An aspartate sits on a strand beside a cluster of phenylalanines, a charge in otherwise oily surroundings. It marks the site on a surface antigen domain-containing protein from Pseudomonadota that faces a 90-residue helical minibinder. Nothing here has been assayed: structures and effects on binding alike are a model's predictions.

Target sequence: MRAVEFATIAAIVMVSIAPSAYSQALGFMDYSPIAYYTTEDNRIADEAGLDALDNYADMTVRKWSNPATGASGTITPLETYSNEAGHTCRKARAIDRTTSPPLQGQFTFHLCKDPEKGWQFVKKK

Starting binder: NELVKKLKKEVNKRIKAHASMQTQMLLVAFKENLEEMTLEELLLELDSSIKSYEENKKDPEKRAIIETMIAIAIVNIMVSLGLGDADDDD

Modelled complex:
């Protein structure tokens, strides 16, 4: 389904169920540190994430920061296992921070290393 | 049911298409967060996502992220309304 189709469905749902919710507070994009990251923040964080997933032992913290923006965070592999295809999988925790605005988020997730595609997010059990 | 299943596949495809792992993680976190929400909460998140889209549609990267967020919200609303299985992920 294309983006235009999604936008059309969303508009219909909004009209049909439009309560007085217009007074609601800020959304996910307002409070997620990652939503404020620049392209360079993402490059630095991605490099650190791949380094941690490839090279760090479980329970070893990989830090990253961008002094130019004040963005920072960590990636910590927590558990290493194999999937049914024999690929290496890791449970990991990311902490992401900003200073302007001052936000922090924490995510725990699973990835498996596909031989062709590299590290891919997978559904946790 | 067929529509919800197709939408779930498209959502996962869009998440994996983002070049940055940080963006993929943001969208995975959003998806997991919404899977635990009530219908009322989902409608509020959809409204917020549409407002974010209108505010950011001139930025192609943010627009693509928010389009995926809207799709996630719609899928979860449809599941909450009984149109699909919450556990039927690809």
């Amino acid at each position: 389904m294309r983006a235009v189709e999604f936008a059309t469905i969303a508009a219909i749902v909004m009209v049909s169920i439009a309560p007085s919710a217009y007074s609601q507070a800020l959304g996910f994009m307002d409070y997620s540190p990652i939503a404020y990251y620049t392209t360079e923040d993402n490059r630095i964080a991605d490099e650190a994430g791949l380094d941690a997933l490839d090279n760090y032992a479980d329970m070893t913290v990989r830090k990253w920061s961008n002094p130019a923006t004040g963005a920072s965070g960590t990636i910590t592999p927590l558990e290493t296992y194999s999937n049914e295809a024999g690929h290496t999988c890791r449970k990991a925790r990311a902490i992401d921070r900003t200073t302007s605005p001052p936000l922090q988020g924490q995510f725990t997730f699973h990835l498996c290393k596909d031989p062709e595609k590299g590290w891919q997010f997978v559904k946790k059990k | 049911n067929e529509l919800v299943k197709k939408l779930k596949k498209e959502v996962n495809k869009r998440i994996k298409a983002h070049a940055s792992m940080q963006t993929q993680m943001l969208l995975v976190a959003f998806k997991e967060n919404l899977e635990e929400m009530t219908l009322e909460e989902l409608l509020l998140e959809l409204d917020s996502s549409i407002k974010s889209y209108e505010e950011n549609k001139k930025d192609p990267e943010k627009r693509a992220i928010i389009e995926t967020m809207i799709a996630i919200a719609i899928v979860n609303i449809m599941v909450s309304l009984g149109l699909g299985d919450a556990d039927d992920d690809d």

Each candidate makes replacements in the current lead, initially this starting binder, and is compared with it.

Problem: What does L7->I/L26->W do in the binder's first and second helices?

Solution: Computed binding goes down, so the starting design stays. W26 keeps the leucine's contacts with target F28 and I34, spreads to S32, P33, G105 and F107, and hydrogen-bonds to D96. I7, however, loses target M1 and F6. The wider reach of tryptophan does not secure a gain, though either replacement could be responsible.

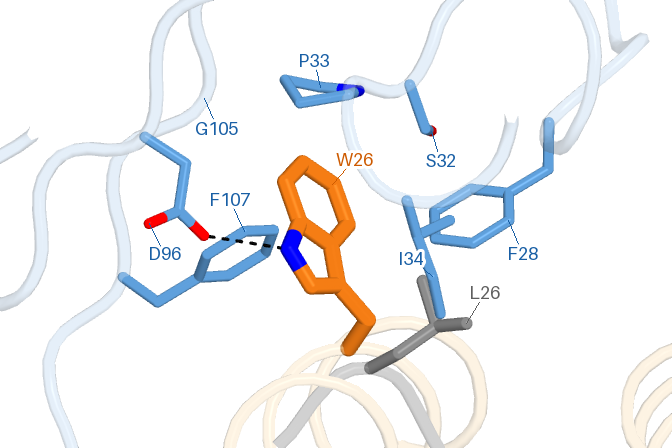
L26->W near target F28, I34, D96 and F107, with the old side chain gray, the new one orange and target residues blue. Each close-up shows one of several predicted models, with close polar atoms joined by dashes; only those that persist from model to model count as bonds in the text.

Problem: How does the binder fare with K16->F/F30->Y/E45->S?

Solution: The predicted effect is negative, and none is kept. F16 gains target F121, Y30 meets target F28 as the phenylalanine did, and S45 only grazes the target. Elsewhere, binder I50 and I74 lose target M14 and A10. The contacts single out no culprit.

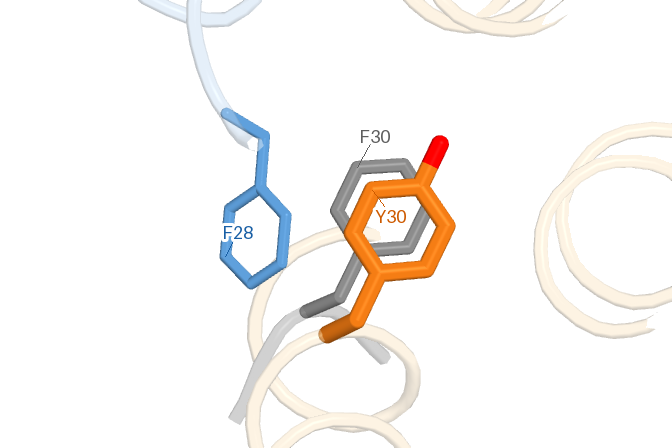
F30->Y beside target F28.

Problem: What follows from K62->D/A71->F, both in the fourth helix?

Solution: The pair is computed to be unfavorable and is dropped. The small A71 rests against target F6, whereas F71 finds no lasting partner, and D62 loses the lysine's faint touch on target A35. The binder shifts, perhaps because a ring does not fit where a methyl group did.

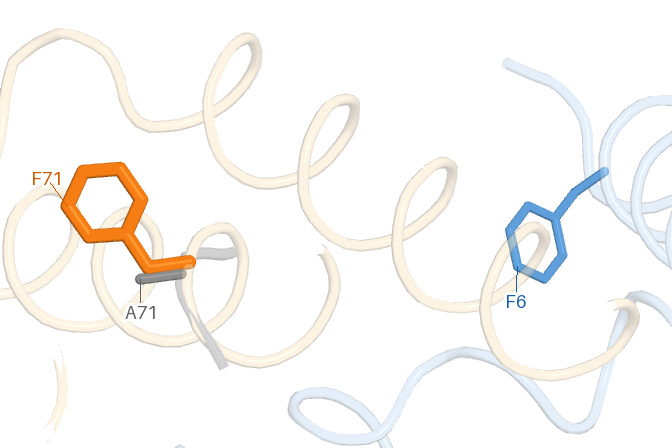
A71->F with target F6.

Problem: What happens when I65->V/I74->V shortens two side chains in that helix?

Solution: This is predicted to be neutral, leaving the current lead in place. V65 no longer reaches target M29, and V74 keeps target I9 but loses A10. Binder E45 gains a hydrogen bond to the backbone of target F28, so the losses may be minor or offset.

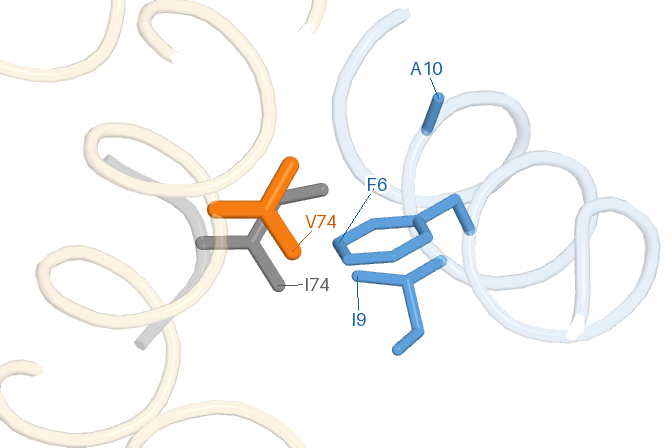
I74->V near target F6, I9 and A10.

Problem: What is the effect of Q22->M/K51->H, in the second and third helices?

Solution: Computed binding goes up, and this candidate becomes the current lead. M22 gives up the glutamine's hydrogen bond to target D96 but adds target I34 and Y37, retaining N42, A45 and the backbone hydrogen bond to D46. A flexible, nonpolar chain plausibly suits these neighbors. H51 loses a marginal contact with target Y22, and its share is not isolated.

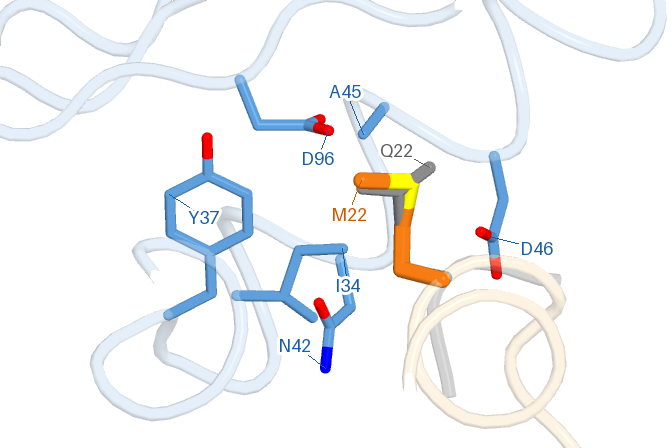
Q22->M among target I34, Y37, N42, A45, D46 and D96.

Problem: How does E10->R/L44->M/D47->N compare?

Solution: Computed binding is about level, and the current lead stands. R10 and M44 lose their predecessors' contacts with target F6 and Y22, while position 47 has no steady partner either way. Binder L7 and A71 also leave target F6, suggesting that this patch contributes little.

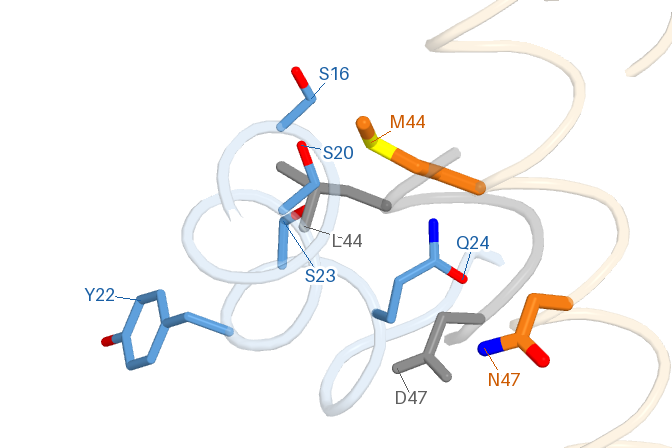
D47->N/L44->M near target S20, Y22 and Q24.

Problem: What comes of M21->D/A71->L?

Solution: The pair is predicted to be strongly deleterious and is discarded. The model cannot place this binder reliably, so only the old contacts offer clues. M21 lies against target L50, its backbone hydrogen-bonded to target D46. An aspartate there would bring like charges together and remove a nonpolar contact, although L71, replacing the alanine by target F6, may contribute.

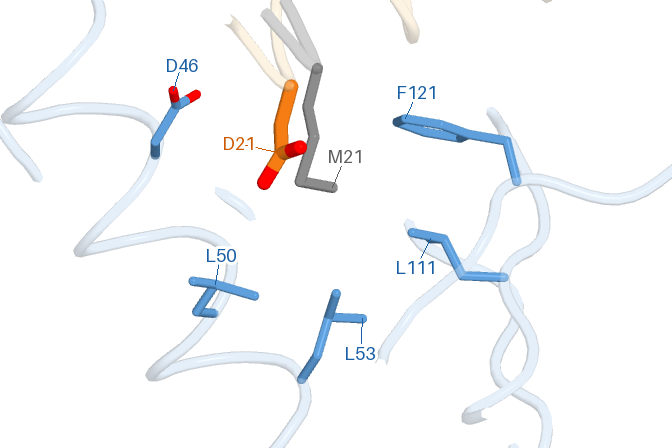
M21->D with target D46, L50, L53, L111 and F121.

Problem: And what comes of M25->K/A71->I?

Solution: The predicted effect is positive, and both replacements enter the current lead. Like the methionine, K25 lies against target A94, F107, F109 and F121, and it adds a salt bridge to D96. Lysine can serve both environments, with a hydrocarbon stem for the rings and a charged tip for the acid. I71 loses target F6, and the credit cannot be divided between the two.

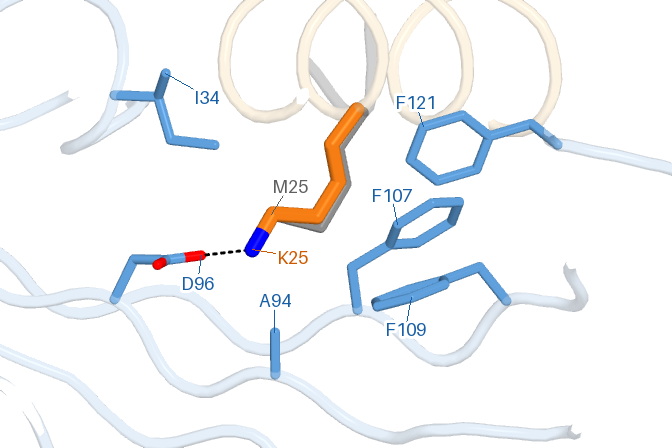
M25->K among target A94, D96, F107, F109 and F121.

Problem: What does L26->F/S49->T/S52->K do across the second and third helices?

Solution: The combination is computed to be favorable, and all three are carried forward. F26 retains target F28 and I34 and extends to S32 and A35, as a broad, flat ring can. K52 keeps the serine's contact with target M29 and adds a salt bridge to D30. Position 49 has no steady contact before or after. Both the ring and the charge are plausible contributors.

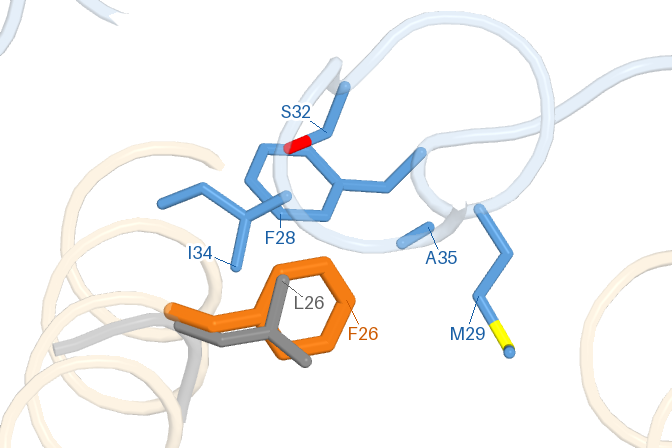
L26->F near target F28, S32, I34 and A35.

Problem: How does the binder respond to K6->R/F26->N?

Solution: Computed binding falls, and the current lead is unchanged. Of the phenylalanine's target partners, the small, polar N26 keeps only I34. The binder moves, and its M22 loses target I34 and A45. R6 also forfeits the lysine's salt bridge to target E5, so the shrunken contact at 26 is a likely but unproven cause.

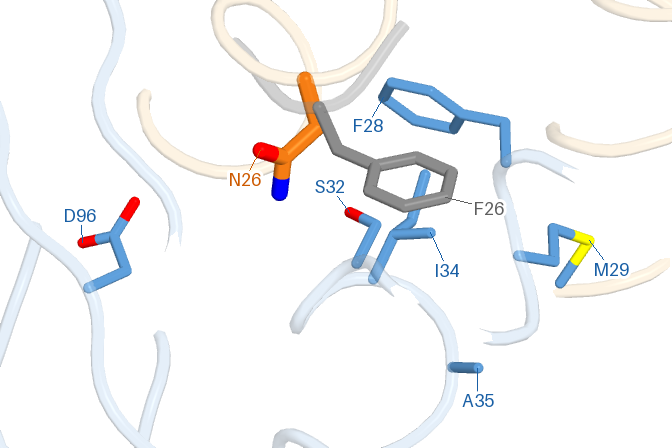
F26->N near target F28, S32, I34 and A35.

Problem: What if F26->R/F30->L exchanges two phenylalanines of the second helix?

Solution: The predicted effect is sharply negative, so neither is adopted. No trustworthy arrangement of the complex emerges. Both original rings touch target F28, and removing them together, while putting a charge near target I34, probably undermines that nonpolar patch.

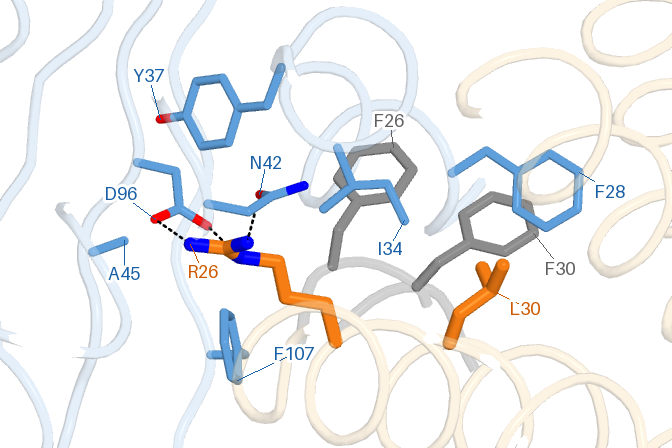
F26->R/F30->L with target F28, I34, D96 and F107.

Problem: What do the two tyrosines of L3->Y/F26->Y bring?

Solution: They are predicted to be neutral, and the current lead remains. Y26 meets target F28, S32, I34 and A35 just as F26 does, suggesting that the ring matters and the hydroxyl is tolerated. Y3 keeps the leucine's contact with target E5 but loses T8.

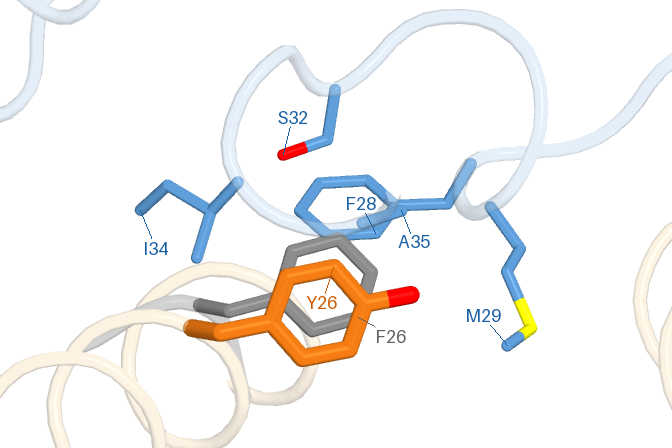
F26->Y near target F28, S32, I34 and A35.

Problem: What about tyrosines in the first helix, with K6->Y/K16->Y?

Solution: Computed binding hardly moves, and the pair is not kept. Y6 loses the salt bridge to target E5, while Y16 trades a glancing contact with target Q120 for a fuller one with F121. The effects may cancel, or both may be small.

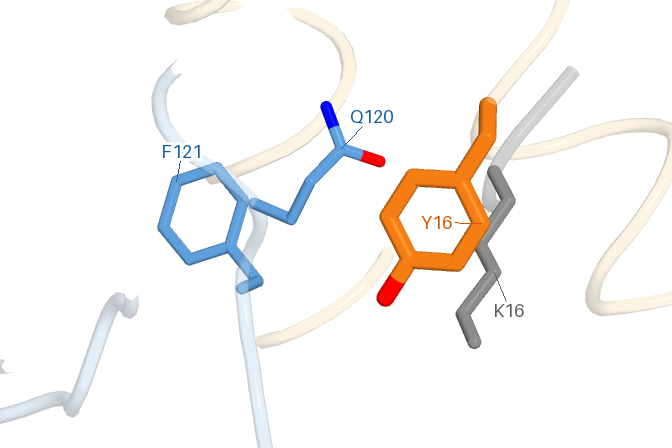
K16->Y beside target Q120 and F121.

Problem: What happens when K25->M/H51->K restores two starting residues?

Solution: The predicted effect is negligible, so K25 and H51 stay. M25 keeps target A94, F107, F109 and F121 without the salt bridge to D96, and K51 loses the contact that histidine now makes with target Q24. The salt bridge thus looks dispensable here, and the earlier gain cannot simply be assigned to it. What both residues at 25 share is a long, flexible chain against the rings.

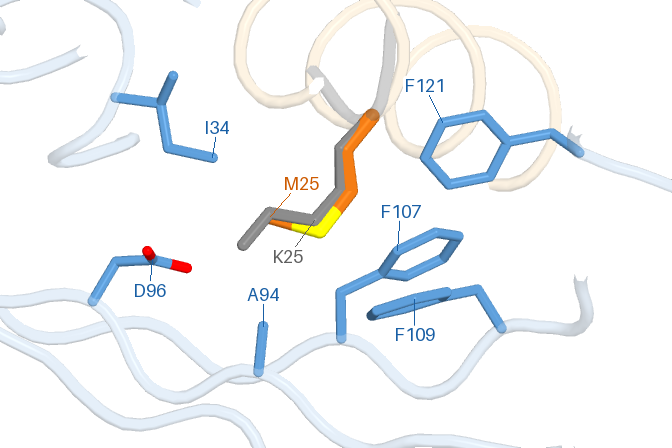
K25->M among target A94, D96, F107, F109 and F121.

Problem: Where does E32->M/S48->N leave the binder?

Solution: It is predicted to be neutral, and the current lead holds. M32 adds target F109 to the glutamate's contact with F107. N48 keeps the serine's hydrogen bond to the backbone of target A25 and exchanges the one to G27 for one to D30. The binder shifts, and its K25 and V28 lose target F107, so contacts seem mainly to be redistributed.

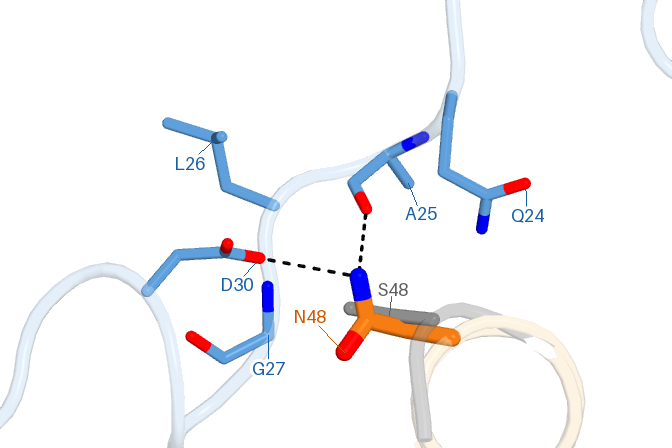
S48->N near target A25, G27 and D30.

Problem: What is the result of Q24->Y/F26->L/M78->F?

Solution: Computed binding goes down steeply, and the set is rejected. Y24 still meets target F121, L26 loses target S32, and F78 loses the methionine's contact with target I12. As the binder repositions, its K25 and V28 part from target F121, and its E32 from F107. This disturbance may matter more than the leucine, which earlier leads also carry.

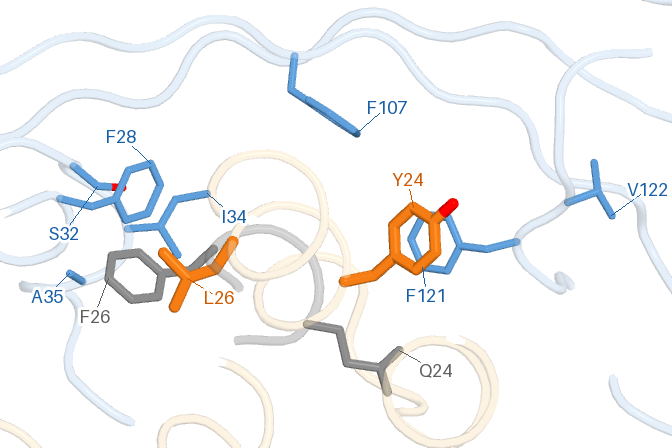
F26->L/Q24->Y near target F28, I34, F107 and F121.

Problem: How does E10->P/M21->W/E45->I turn out?

Solution: It is computed to be highly unfavorable and goes no further. W21 loses target L50 but reaches G49, L53, F109, L111 and F121, and the binder is displaced. I45 loses the glutamate's hydrogen bond to the backbone of target F28. Position 10 has no steady contact either way, but proline can disrupt a helix. Bulk, lost bonding and helix strain are all possible causes.

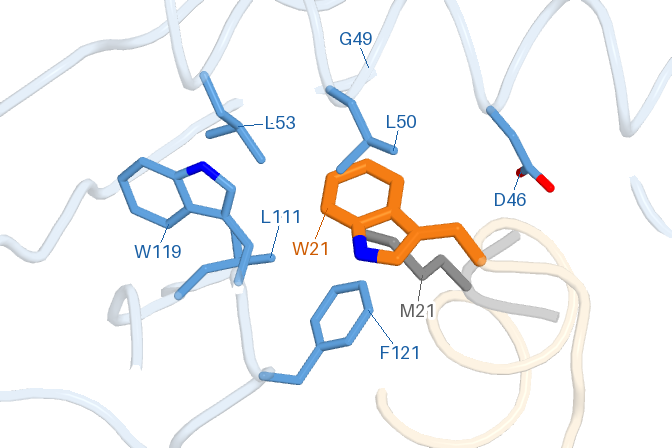
M21->W among target D46, L50, L53, L111 and F121.

Problem: What follows when N33->E/N76->A replaces two asparagines?

Solution: The predicted effect is strongly negative, and both asparagines stay. The model finds no dependable placement for the binder. N33 touches target F28, where a negative charge may be unwelcome, while N76 has no steady target partner. These contacts do little to explain so large a drop.

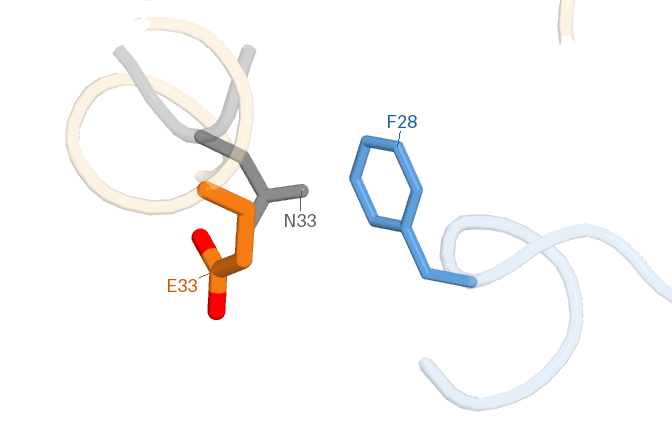
N33->E beside target F28.

Problem: What does F30->Y/E45->S do in the current lead, with K16 left alone?

Solution: It is predicted to be deleterious and is not adopted. Y30 still meets target F28, but S45 only brushes target A25 and L26, losing the glutamate's contact with G27 and hydrogen bond to the F28 backbone. The binder shifts, and its S48 hydrogen-bonds to the backbone of target L26 instead of G27. Serine may be too short, though the tyrosine accompanies it both times.

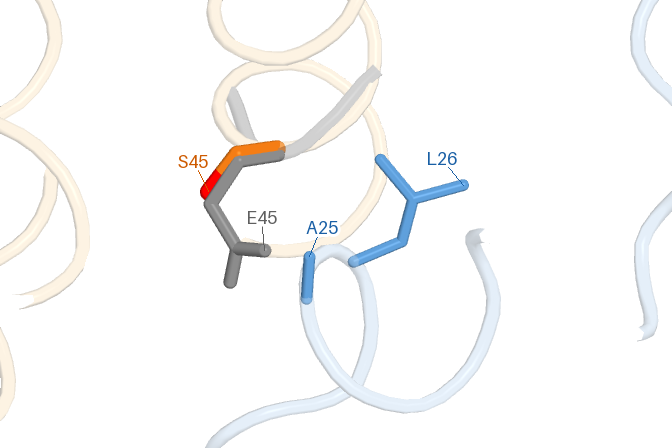
E45->S near target A25 and L26, with the old binder laid onto the new pose.

The best design overall is the ninth candidate, carrying Q22->M/M25->K/L26->F/S49->T/K51->H/S52->K/A71->I. Its interface is confidently modelled, and its computed binding is far better than the starting binder's.

Final binder: NELVKKLKKEVNKRIKAHASMMTQKFLVAFKENLEEMTLEELLLELDSTIHKYEENKKDPEKRAIIETMIIIAIVNIMVSLGLGDADDDD

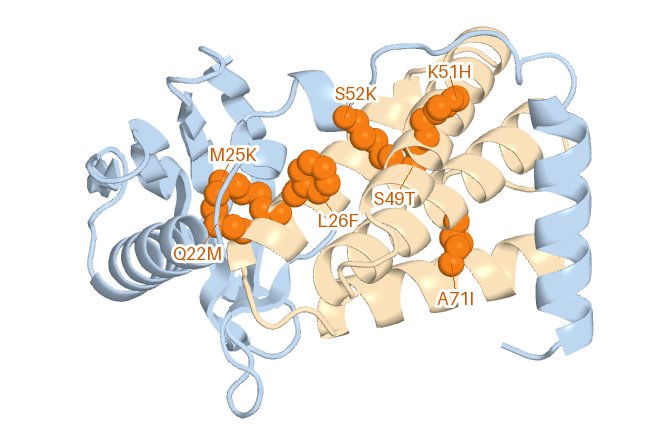
The whole final complex, with the target pale blue, the binder pale orange and side chains that differ from the start as orange spheres.

The predictions favor an interface carried by the binder's second helix. They favor methionine at 21 against target L50 and at 22 against target I34 and Y37, with both backbones hydrogen-bonded to target D46. Position 25 suits lysine or methionine along target F107, F109 and F121. Position 26 suits phenylalanine or tyrosine by target F28 and I34, with binder F30 and N33 also covering F28. In the third helix, the favored design has E45 and S48 hydrogen-bonding to the backbone of target A25, G27 and F28, and K52 pairing with target D30. Several contacts from the first and fourth helices appear expendable.

The predictions disfavor candidates with aspartate or tryptophan at 21, asparagine, arginine or tryptophan at 26, glutamate at 33, or serine or isoleucine at 45, although each is tested only alongside other replacements. Above all, they argue against adding bulk for extra contacts when it unsettles the second helix.